# Tuning a minibinder against an AbiEi antitoxin domain

The target is an AbiEi antitoxin C-terminal domain-containing protein from Bifidobacterium, and the sequence shown may be one domain of it.

Target sequence: MILHRLAFVGAVRKLDNASAYRTEDANTLYGRGAIIHSVAPYGTVCCAVTAAWVWLGGEFPKTIDIVSTSHFRTLTYGRKIRVFNRNAPQGHLTSIGDLHITTPQRTACDIALLSEEEAGEIYANETVCALMETYGFRPTDCLDILAANRFWQNSPRAKQFFRIIEHCF

Starting 69-residue minibinder: MFKFGFSATQLKTVMKIINDIMKPASNEEMNKETIIKVLKKQLKKFKKEGDKEAVEVAEKMLKRVLEKD

Predicted complex (target, then binder):
Amino acid sequence: MILHRLAFVGAVRKLDNASAYRTEDANTLYGRGAIIHSVAPYGTVCCAVTAAWVWLGGEFPKTIDIVSTSHFRTLTYGRKIRVFNRNAPQGHLTSIGDLHITTPQRTACDIALLSEEEAGEIYANETVCALMETYGFRPTDCLDILAANRFWQNSPRAKQFFRIIEHCF
Amino acid sequence: MFKFGFSATQLKTVMKIINDIMKPASNEEMNKETIIKVLKKQLKKFKKEGDKEAVEVAEKMLKRVLEKD
């Protein structure tokens, strides 16, 4: 009842029939961090498209992306939990409030590594570039991550992208 | 601080050019010489098509690659 009225006027964005987040909270880094912390499975590390949303804002992610060796079959707030089983050492991790999340440069690597199907409706190259401009890391930061993890799927394509950026900018 | 130096509209064209560079060079080493070769080819294509915005972006990218050590 009141949730539907608030969503209709744009005061909240619905997660499902019984829950929502304030639209205003999605306008800040720490607000977006708190939103994902509340929807992600306890104790998990946010990554990839979901982490990109925390860092950049924009359209709320269609999946909840986490770093894990475990499988998650249950939807959370009507969204699939998408698991990335890639090594995430401490240098790839940080916190936004209580949210554990990949750093901007590791998030950029994860986005660059996405297959076309995994990227879905997002523009992977534009997302990576927005991360670089917003948070000021360089292509070499991402190339170092990829060089240490050369067996990750799509690593050659991701390296090509960052090498082009390094040469052109 | 890392900056691309293009407007938001121009960045869309930059990303299309980068995608085109990546496609023909899928098996090639991504070095300065290869990037210059592909940029020159793309610039010729854009001039033939009359795409003035893409020409401007490609020329700026090529200039930056040629000037960078």
């Amino acid at each position: 009842m009141i949730l539907h009225r608030l969503a209709f006027v744009g005061a909240v964005r619905k997660l499902d029939n019984a829950s929502a987040y304030r639209t205003e909270d999605a306008n800040t880094l720490y607000g977006r961090g708190a939103i994902i912390h509340s929807v992600a499975p306890y104790g998990t590390v946010c990554c990839a498209v979901t982490a990109a949303w925390v860092w950049l804002g924009g359209e709320f992610p269609k999946t909840i992306d986490i770093v894990s060796t475990s499988h998650f079959r249950t939807l959370t707030y009507g969204r699939k939990i998408r698991v990335f089983n890639r090594n995430a050492p401490q240098g790839h991790l940080t916190s936004i409030g209580d949210l554990h999340i990949t750093t901007p440069q590791r998030t950029a690597c994860d986005i660059a590594l996405l297959s076309e199907e995994e990227a879905g409706e997002i523009y992977a190259n534009e997302t990576v570039c927005a991360l670089m401009e917003t948070y000021g890391f360089r292509p070499t930061d991402c190339l170092d991550i990829l060089a240490a993890n050369r067996f990750w799927q799509n690593s050659p394509r991701a390296k090509q992208f960052f090498r082009i950026i390094e040469h052109c900018f | 601080m890392f900056k691309f130096g293009f407007s938001a509209t121009q960045l869309k064209t930059v990303m299309k050019i980068i995608n085109d560079i990546m496609k023909p060079a899928s098996n090639e080493e991504m070095n300065k010489e290869t990037i210059i070769k592909v940029l020159k080819k793309q610039l010729k294509k854009f001039k033939k098509e009359g795409d003035k915005e893409a020409v401007e972006v490609a020329e700026k990218m090529l200039k930056r690659v040629l000037e960078k050590d």

The site comprises helical residues from Asn125 to Glu133, the stretch from Gly136 to Pro139, and the target's C-terminal region from Pro156 to Phe169. Residues numbered above 100 always belong to the target, and all others to the binder. Every structure and binding outcome here is a computer prediction, not an experimental measurement. Each step mutates the running best, which is initially the starting design.

## Step 1: M1S and M30P

The binder's N-terminal Met1 rests against the target's Gly136, and Met30, in a loop, against Gln160 and Ile164. Given M1S and M30P, the variant is expected to surpass the starting design in binding, and it becomes the running best.

Ser1 only grazes Gly136, while Pro30 keeps both of its predecessor's partners. Next door, Glu29 gains a salt bridge to Arg163, and Met22 now reaches Gln160. Proline may steady the loop, although its effect cannot be separated from that of serine.

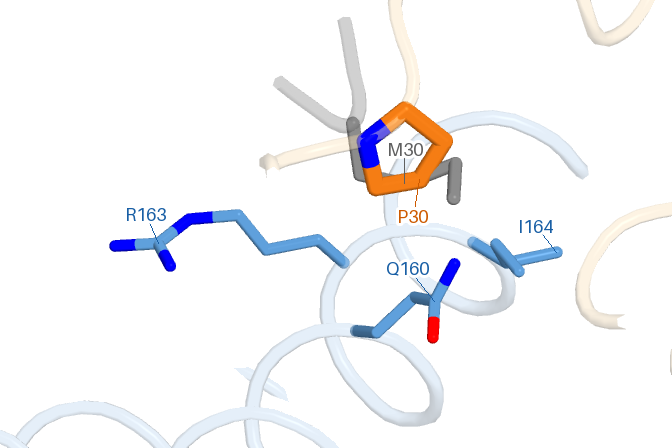
M30P is shown near Gln160, Arg163 and Ile164, with the old side chain gray, the new one orange and target residues blue. Each close-up shows one of several predicted models, with close polar atoms joined by dashes; the description keeps to bonds found in a majority of the models.

## Step 2: I21E and I35M

Ile21, in the binder's first helix, touches the target's Ile164, and Ile35, in the second, touches Ile164 and His167. With I21E and I35M, predicted binding falls sharply, and the pair is discarded.

The model cannot place this variant on the target with confidence. A charged glutamate against hydrophobic Ile164 is a plausible cause, but Met35 could contribute.

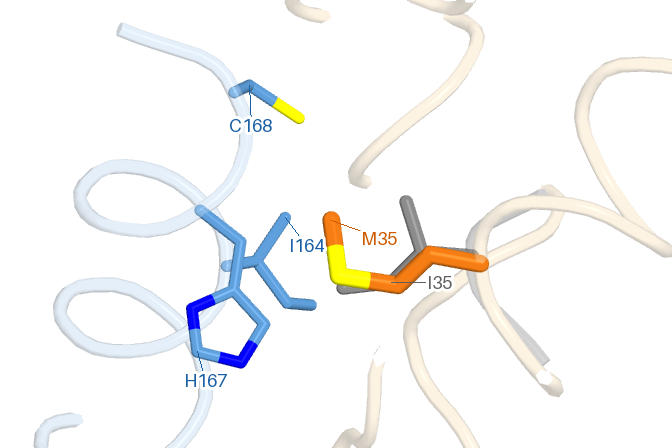
I35M is shown beside the target's Ile164, His167 and Cys168.

## Step 3: F4R and R64L

Phe4, in the N-terminal loop, lies against Cys129, Met132, Glu133, Ile165 and Phe169, and its backbone hydrogen-bonds to Glu133. Arg64, in the third helix, leans on Phe169. After F4R and R64L, the modelled hold on the target is far looser, so neither is kept.

Again, no reliable pose emerges. Arginine at position 4 would bring a charge into a largely nonpolar patch, which probably costs more than nearby Glu133 can repay. The share due to Leu64 is unknown.

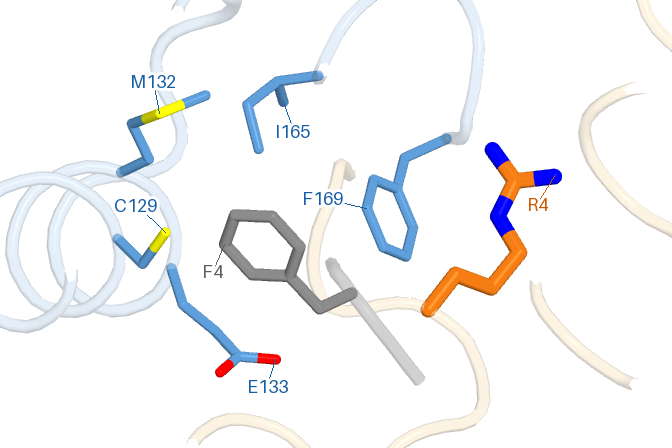
F4R is shown near Cys129, Met132, Glu133, Ile165 and Phe169, with the variant laid onto the earlier design's pose.

## Step 4: F2Y and S26T

Phe2 nestles among Met132, Arg138, Pro139, Ile165 and Phe169, with a backbone hydrogen bond to Gly136. The backbone of loop residue Ser26 bonds to Gln160. With F2Y and S26T, the binder is predicted to bind less avidly, and the running best stands.

Tyr2 loses Ile165 and Phe169, and Thr26 merely brushes Gln160. The backbone bonds from positions 2, 4 and 26 disappear. Tyrosine's hydroxyl may fit poorly among the nonpolar side chains.

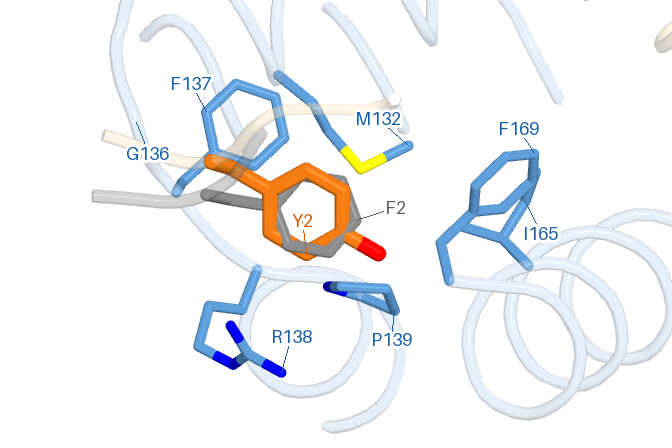
F2Y is shown with the target's Met132, Gly136, Arg138, Pro139, Ile165 and Phe169.

## Step 5: S1L and E29W

Ser1 has little contact with Gly136, while Glu29 forms the salt bridge to Arg163. With S1L and E29W, the binder is computed to hold the target much less firmly, and both are dropped.

Leu1 settles against Gly136, and Trp29 leaves Arg163 for Pro156, Lys159 and Gln160. Phe2 also loses Ile165. The new contacts evidently do not compensate, perhaps because a large ring suits this mostly polar edge badly.

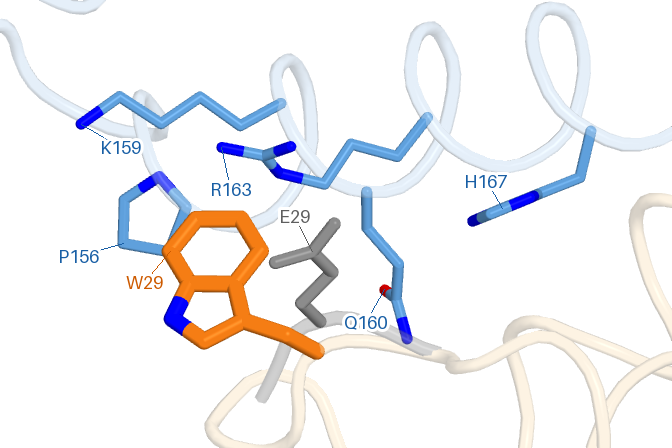
E29W is shown with the target's Pro156, Lys159, Gln160, Arg163 and His167.

## Step 6: F4L and M22Q

Phe4 covers the patch between Cys129 and Phe169, and Met22, in the first helix, meets Gln160, Phe161 and Ile164. Per the model, F4L with M22Q greatly lowers affinity, so the running best is unchanged.

Leu4 retains Cys129, Phe169 and the backbone bond to Glu133, but not Met132 or Ile165. Gln22 gains a hydrogen bond to the backbone of Arg157, yet sets a polar amide against Phe161 and Ile164. Either mutation could be responsible.

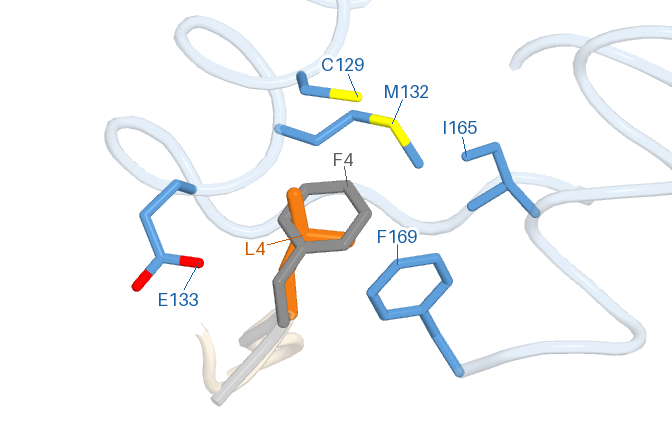
F4L is shown against the target's Cys129, Met132, Glu133, Ile165 and Phe169.

## Step 7: F4E and E28D

Phe4 sits on its nonpolar patch next to Glu133, whereas loop residue Glu28 scarcely reaches Gln160. Given F4E and E28D, the variant is expected to fall short of the running best and is set aside.

Glu4 makes no lasting contact, and Asp28 remains peripheral. The N-terminal loop appears to shift: Phe2 gives up Pro139 and takes over Cys129 and the backbone bond to Glu133. Glutamate is probably disfavored by both the nonpolar surface and the like charge of Glu133.

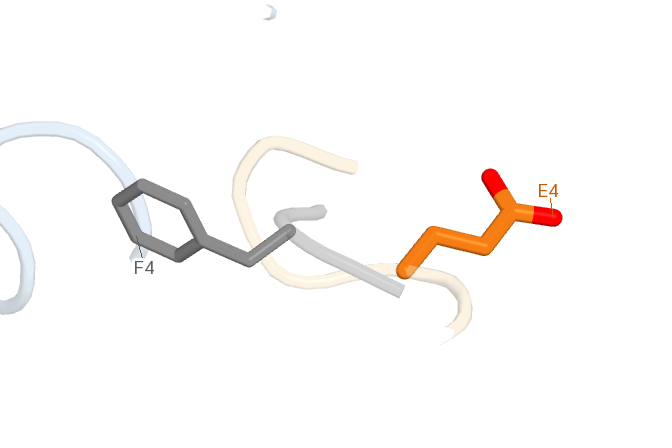
F4E is shown with the old binder laid onto the new pose, and no target residue is close enough to be drawn.

## Step 8: K3E and F4W

Lys3 only skims Glu133, while its neighbor Phe4 lies against that residue and the adjoining nonpolar patch. With K3E and F4W, predicted binding moves steeply downward, and neither goes forward.

Trp4 touches the same residues as phenylalanine did, but the backbone bond to Glu133 is gone, and Glu3 has no stable partner. The larger ring may displace the backbone, or Glu133 may repel the new glutamate.

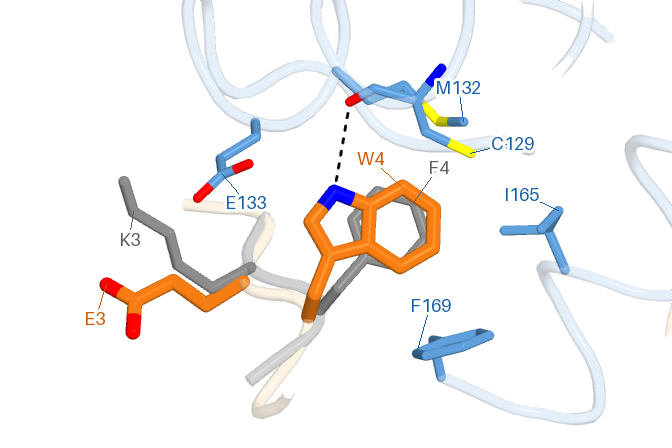
F4W and K3E are shown near Cys129, Met132, Glu133, Ile165 and Phe169.

## Step 9: F2Y and E29W

Phe2 occupies the hollow around Met132 and Pro139, and Glu29 pairs with Arg163. After F2Y and E29W, the binder is predicted to hold on far more loosely, and the variant is rejected.

Tyr2 loses Met132, Ile165 and the bond to Gly136. Trp29 now lies along Gln160, Arg163 and His167, without a salt bridge. Both mutations have appeared in weaker variants with other partners, which strengthens the suspicion against each.

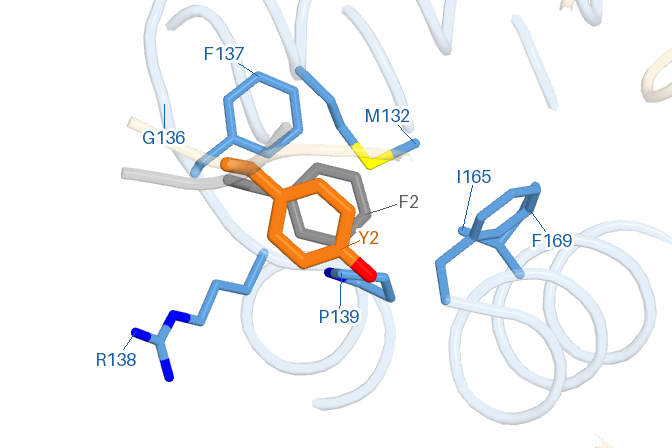
F2Y is shown among the target's Met132, Gly136, Arg138, Pro139, Ile165 and Phe169.

## Step 10: L11A and R64Q

Leu11, in the first helix, hardly touches Glu133, and Arg64 rests on Phe169. With L11A and R64Q, the model suggests less avid binding, so both are left behind.

Ala11 loses its contact, and Gln64 only grazes Cys168 and Phe169. Phe4, though unchanged, loses Met132 and its backbone bond to Glu133. Leu11 may therefore help support the N-terminal loop despite touching little of the target.

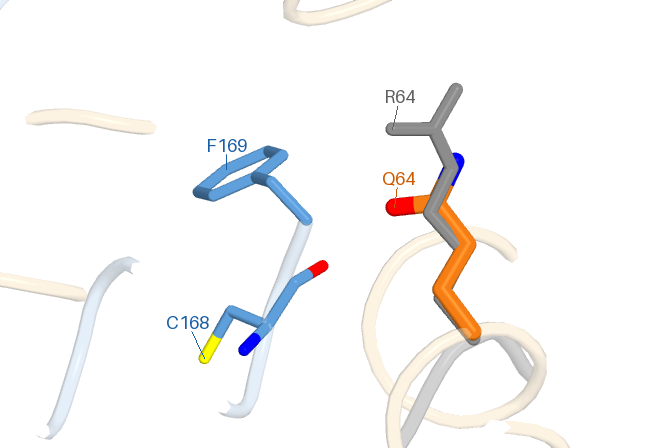
R64Q is shown beside the target's Cys168 and Phe169.

## Step 11: F2I and I18V

Phe2 fills its hollow, and Ile18, in the first helix, contacts Phe161, Ile164 and Ile165. With F2I and I18V, the computed hold is about as firm as before, and the running best stays.

Ile2 keeps Met132, Pro139 and Phe169, while Val18 keeps Phe161 and Ile164. Both lose Ile165, and Phe4's backbone bond to Glu133 lapses, so neither interaction seems indispensable. These positions apparently tolerate smaller hydrophobic side chains.

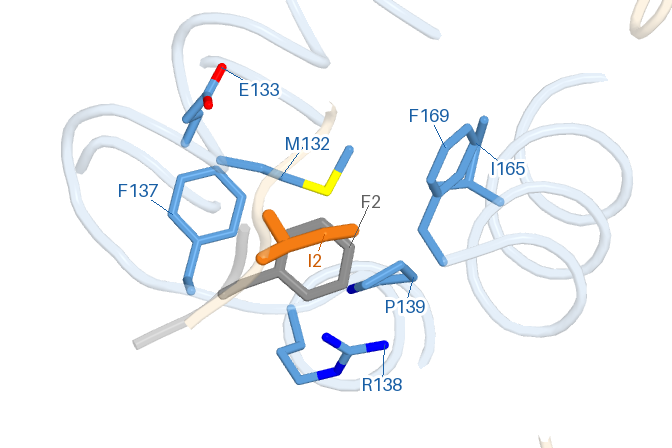
F2I is shown with the target's Met132, Arg138, Pro139, Ile165 and Phe169.

## Step 12: F2W and F4L

Phe2 and Phe4 share the target's Met132, Ile165 and Phe169. Per the model, F2W with F4L lowers affinity substantially, and the pair is not retained.

Trp2 keeps the side-chain partners of Phe2 but loses the bond to Gly136. Leu4 again misses Met132 and Ile165, and Arg64 leaves Phe169. Leucine at position 4 has now accompanied a large loss twice, although tryptophan may also crowd the hollow.

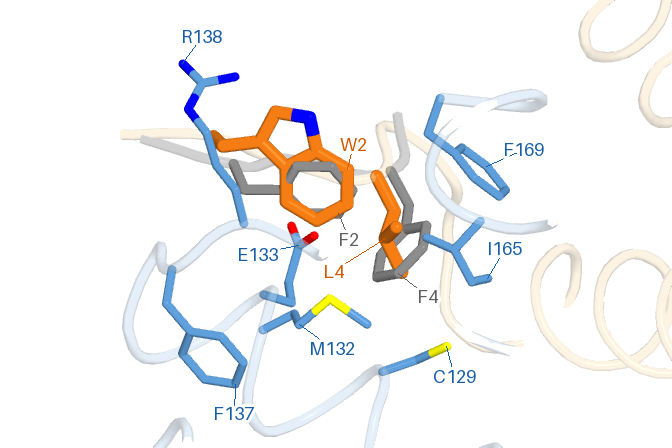
F2W and F4L are shown with Cys129, Met132, Glu133, Arg138, Ile165 and Phe169.

## Step 13: F4M and I21M

Phe4 spans the patch from Cys129 to Phe169, and Ile21 touches Ile164 alone. Given F4M and I21M, the variant is expected to surpass the running best by a wide margin, and it takes its place.

Met21 extends to Cys168 while keeping Ile164, and Ser1 gains a backbone hydrogen bond to Arg138. Met4 retains Cys129, Phe169 and the bond to Glu133, just as Leu4 did, so its contacts do not explain the difference. Methionine's unbranched, flexible chain may fit more comfortably, or the benefit may come mainly from Met21.

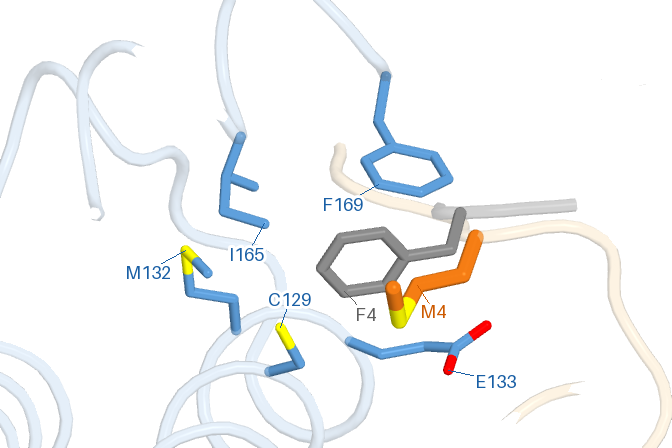
F4M is shown against the target's Cys129, Met132, Glu133, Ile165 and Phe169.

## Step 14: E29Y and K32Y

Glu29 still pairs with Arg163, and Lys32, in the second helix, lies at the fringe of His167. With E29Y and K32Y, predicted binding drops a long way, and both are discarded.

Tyr29 contacts Lys159, Gln160 and Arg163, and Tyr32 rests on His167. The salt bridge is lost, along with Pro30's contact with Gln160 and Ser1's bond to Arg138. As with tryptophan, an aromatic ring at position 29 may disturb the loop.

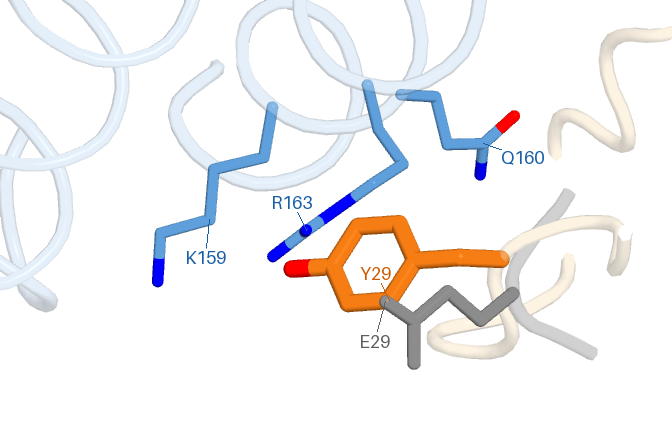
E29Y is shown near the target's Lys159, Gln160 and Arg163.

## Step 15: E29K and K68R

Glu29 is bridged to Arg163, while Lys68, near the binder's C-terminus, touches His167 and Phe169 close to positively charged Arg138. After E29K and K68R, the modelled hold is about as tight as that of the running best, which remains in place.

Lys29 stays against Arg163 despite their like charges. Arg68 forms a salt bridge with Glu166 and a hydrogen bond to the backbone of Phe169. These gains may offset the lost bridge, or that bridge may matter little, making ring bulk the likelier problem at position 29.

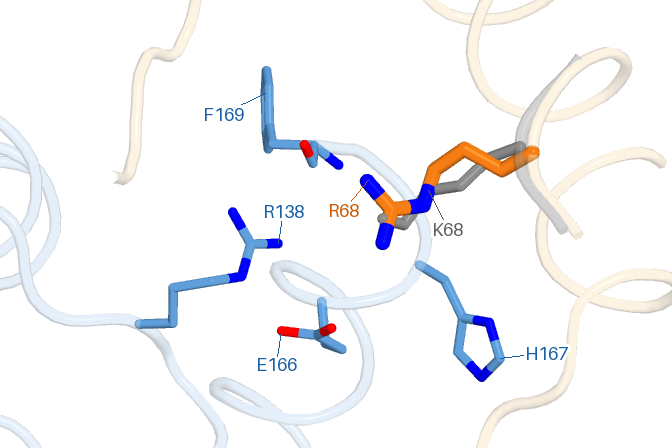
K68R is shown with the target's Arg138, Glu166, His167 and Phe169.

## Step 16: P30M and R64N

Pro30 contacts Gln160 and Ile164, with a backbone hydrogen bond to His167. Arg64 now only brushes Cys168 and Phe169. With P30M and R64N, the binder is predicted to bind much as before, and neither is adopted.

Met30 keeps Gln160 and Ile164 but not the bond to His167, while Asn64 bonds to the backbone of Cys168. Proline thus seems dispensable in this setting. Met21 also loses Cys168, so that contact alone is unlikely to explain step 13.

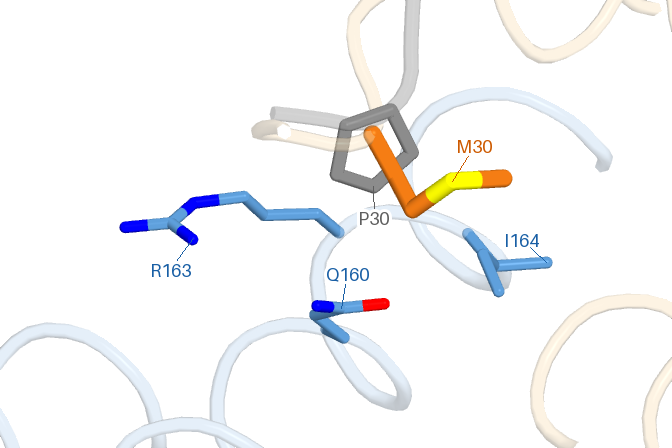
P30M is shown beside the target's Gln160, Arg163 and Ile164.

## Step 17: M15F and I35V

Met15, in the first helix, lies across Asn125, Glu126 and Cys129, and Ile35 touches His167. With M15F and I35V, the binder is computed to hold the target more firmly, and this variant becomes the running best.

Phe15 and Val35 keep the same partners, so the contacts do not reveal the cause. A flat, rigid ring may cover the target's helix better than methionine does, but valine could also contribute.

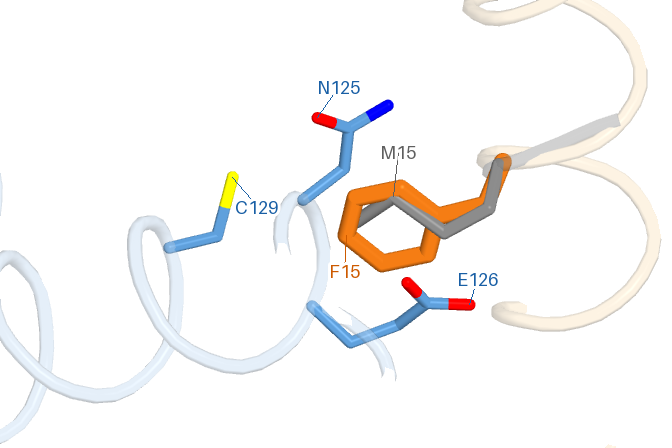
M15F is shown against the target's Asn125, Glu126 and Cys129.

## What the target wants from a binder

The best design overall is that of step 17. It carries M1S, F4M, M15F, I21M, M30P and I35V, and is predicted to bind far better than the starting design, with a confidently modelled interface.

Final sequence: SFKMGFSATQLKTVFKIINDMMKPASNEEPNKETVIKVLKKQLKKFKKEGDKEAVEVAEKMLKRVLEKD

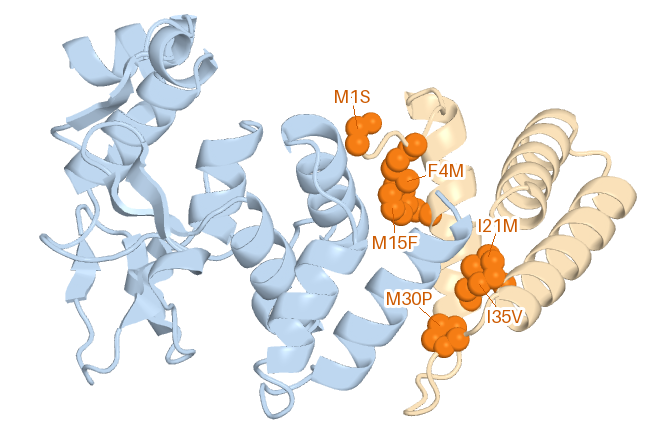
The final complex is shown with the target pale blue, the binder pale orange and side chains that differ from the start as orange spheres.

The predictions favor hydrophobic side chains on two adjoining surfaces, although paired mutations leave individual contributions uncertain. The binder's N-terminal loop covers the surface around Met132 and Phe169. Position 2 suits phenylalanine or isoleucine, whereas tyrosine and tryptophan appear only in weaker variants. Position 4 does best with methionine, tested alongside Met21, and accepts phenylalanine. Variants with leucine, tryptophan or a charge there all fare worse.

The first helix covers the second surface, formed by Phe161, Ile164 and Cys168, with isoleucine or valine at position 18 and methionine at 21 and 22. Glutamate at 21 and glutamine at 22 are best avoided. On the same helix, the favored design places Phe15 over Cys129 and keeps Asn19 hydrogen-bonded to Asn125.

Around the rim, the predictions allow more freedom: proline or methionine at 30, valine or isoleucine at 35, and lysine or arginine at 68. Position 29 accommodates glutamate or, together with Arg68, lysine, but the predictions consistently disfavor variants with an aromatic ring there.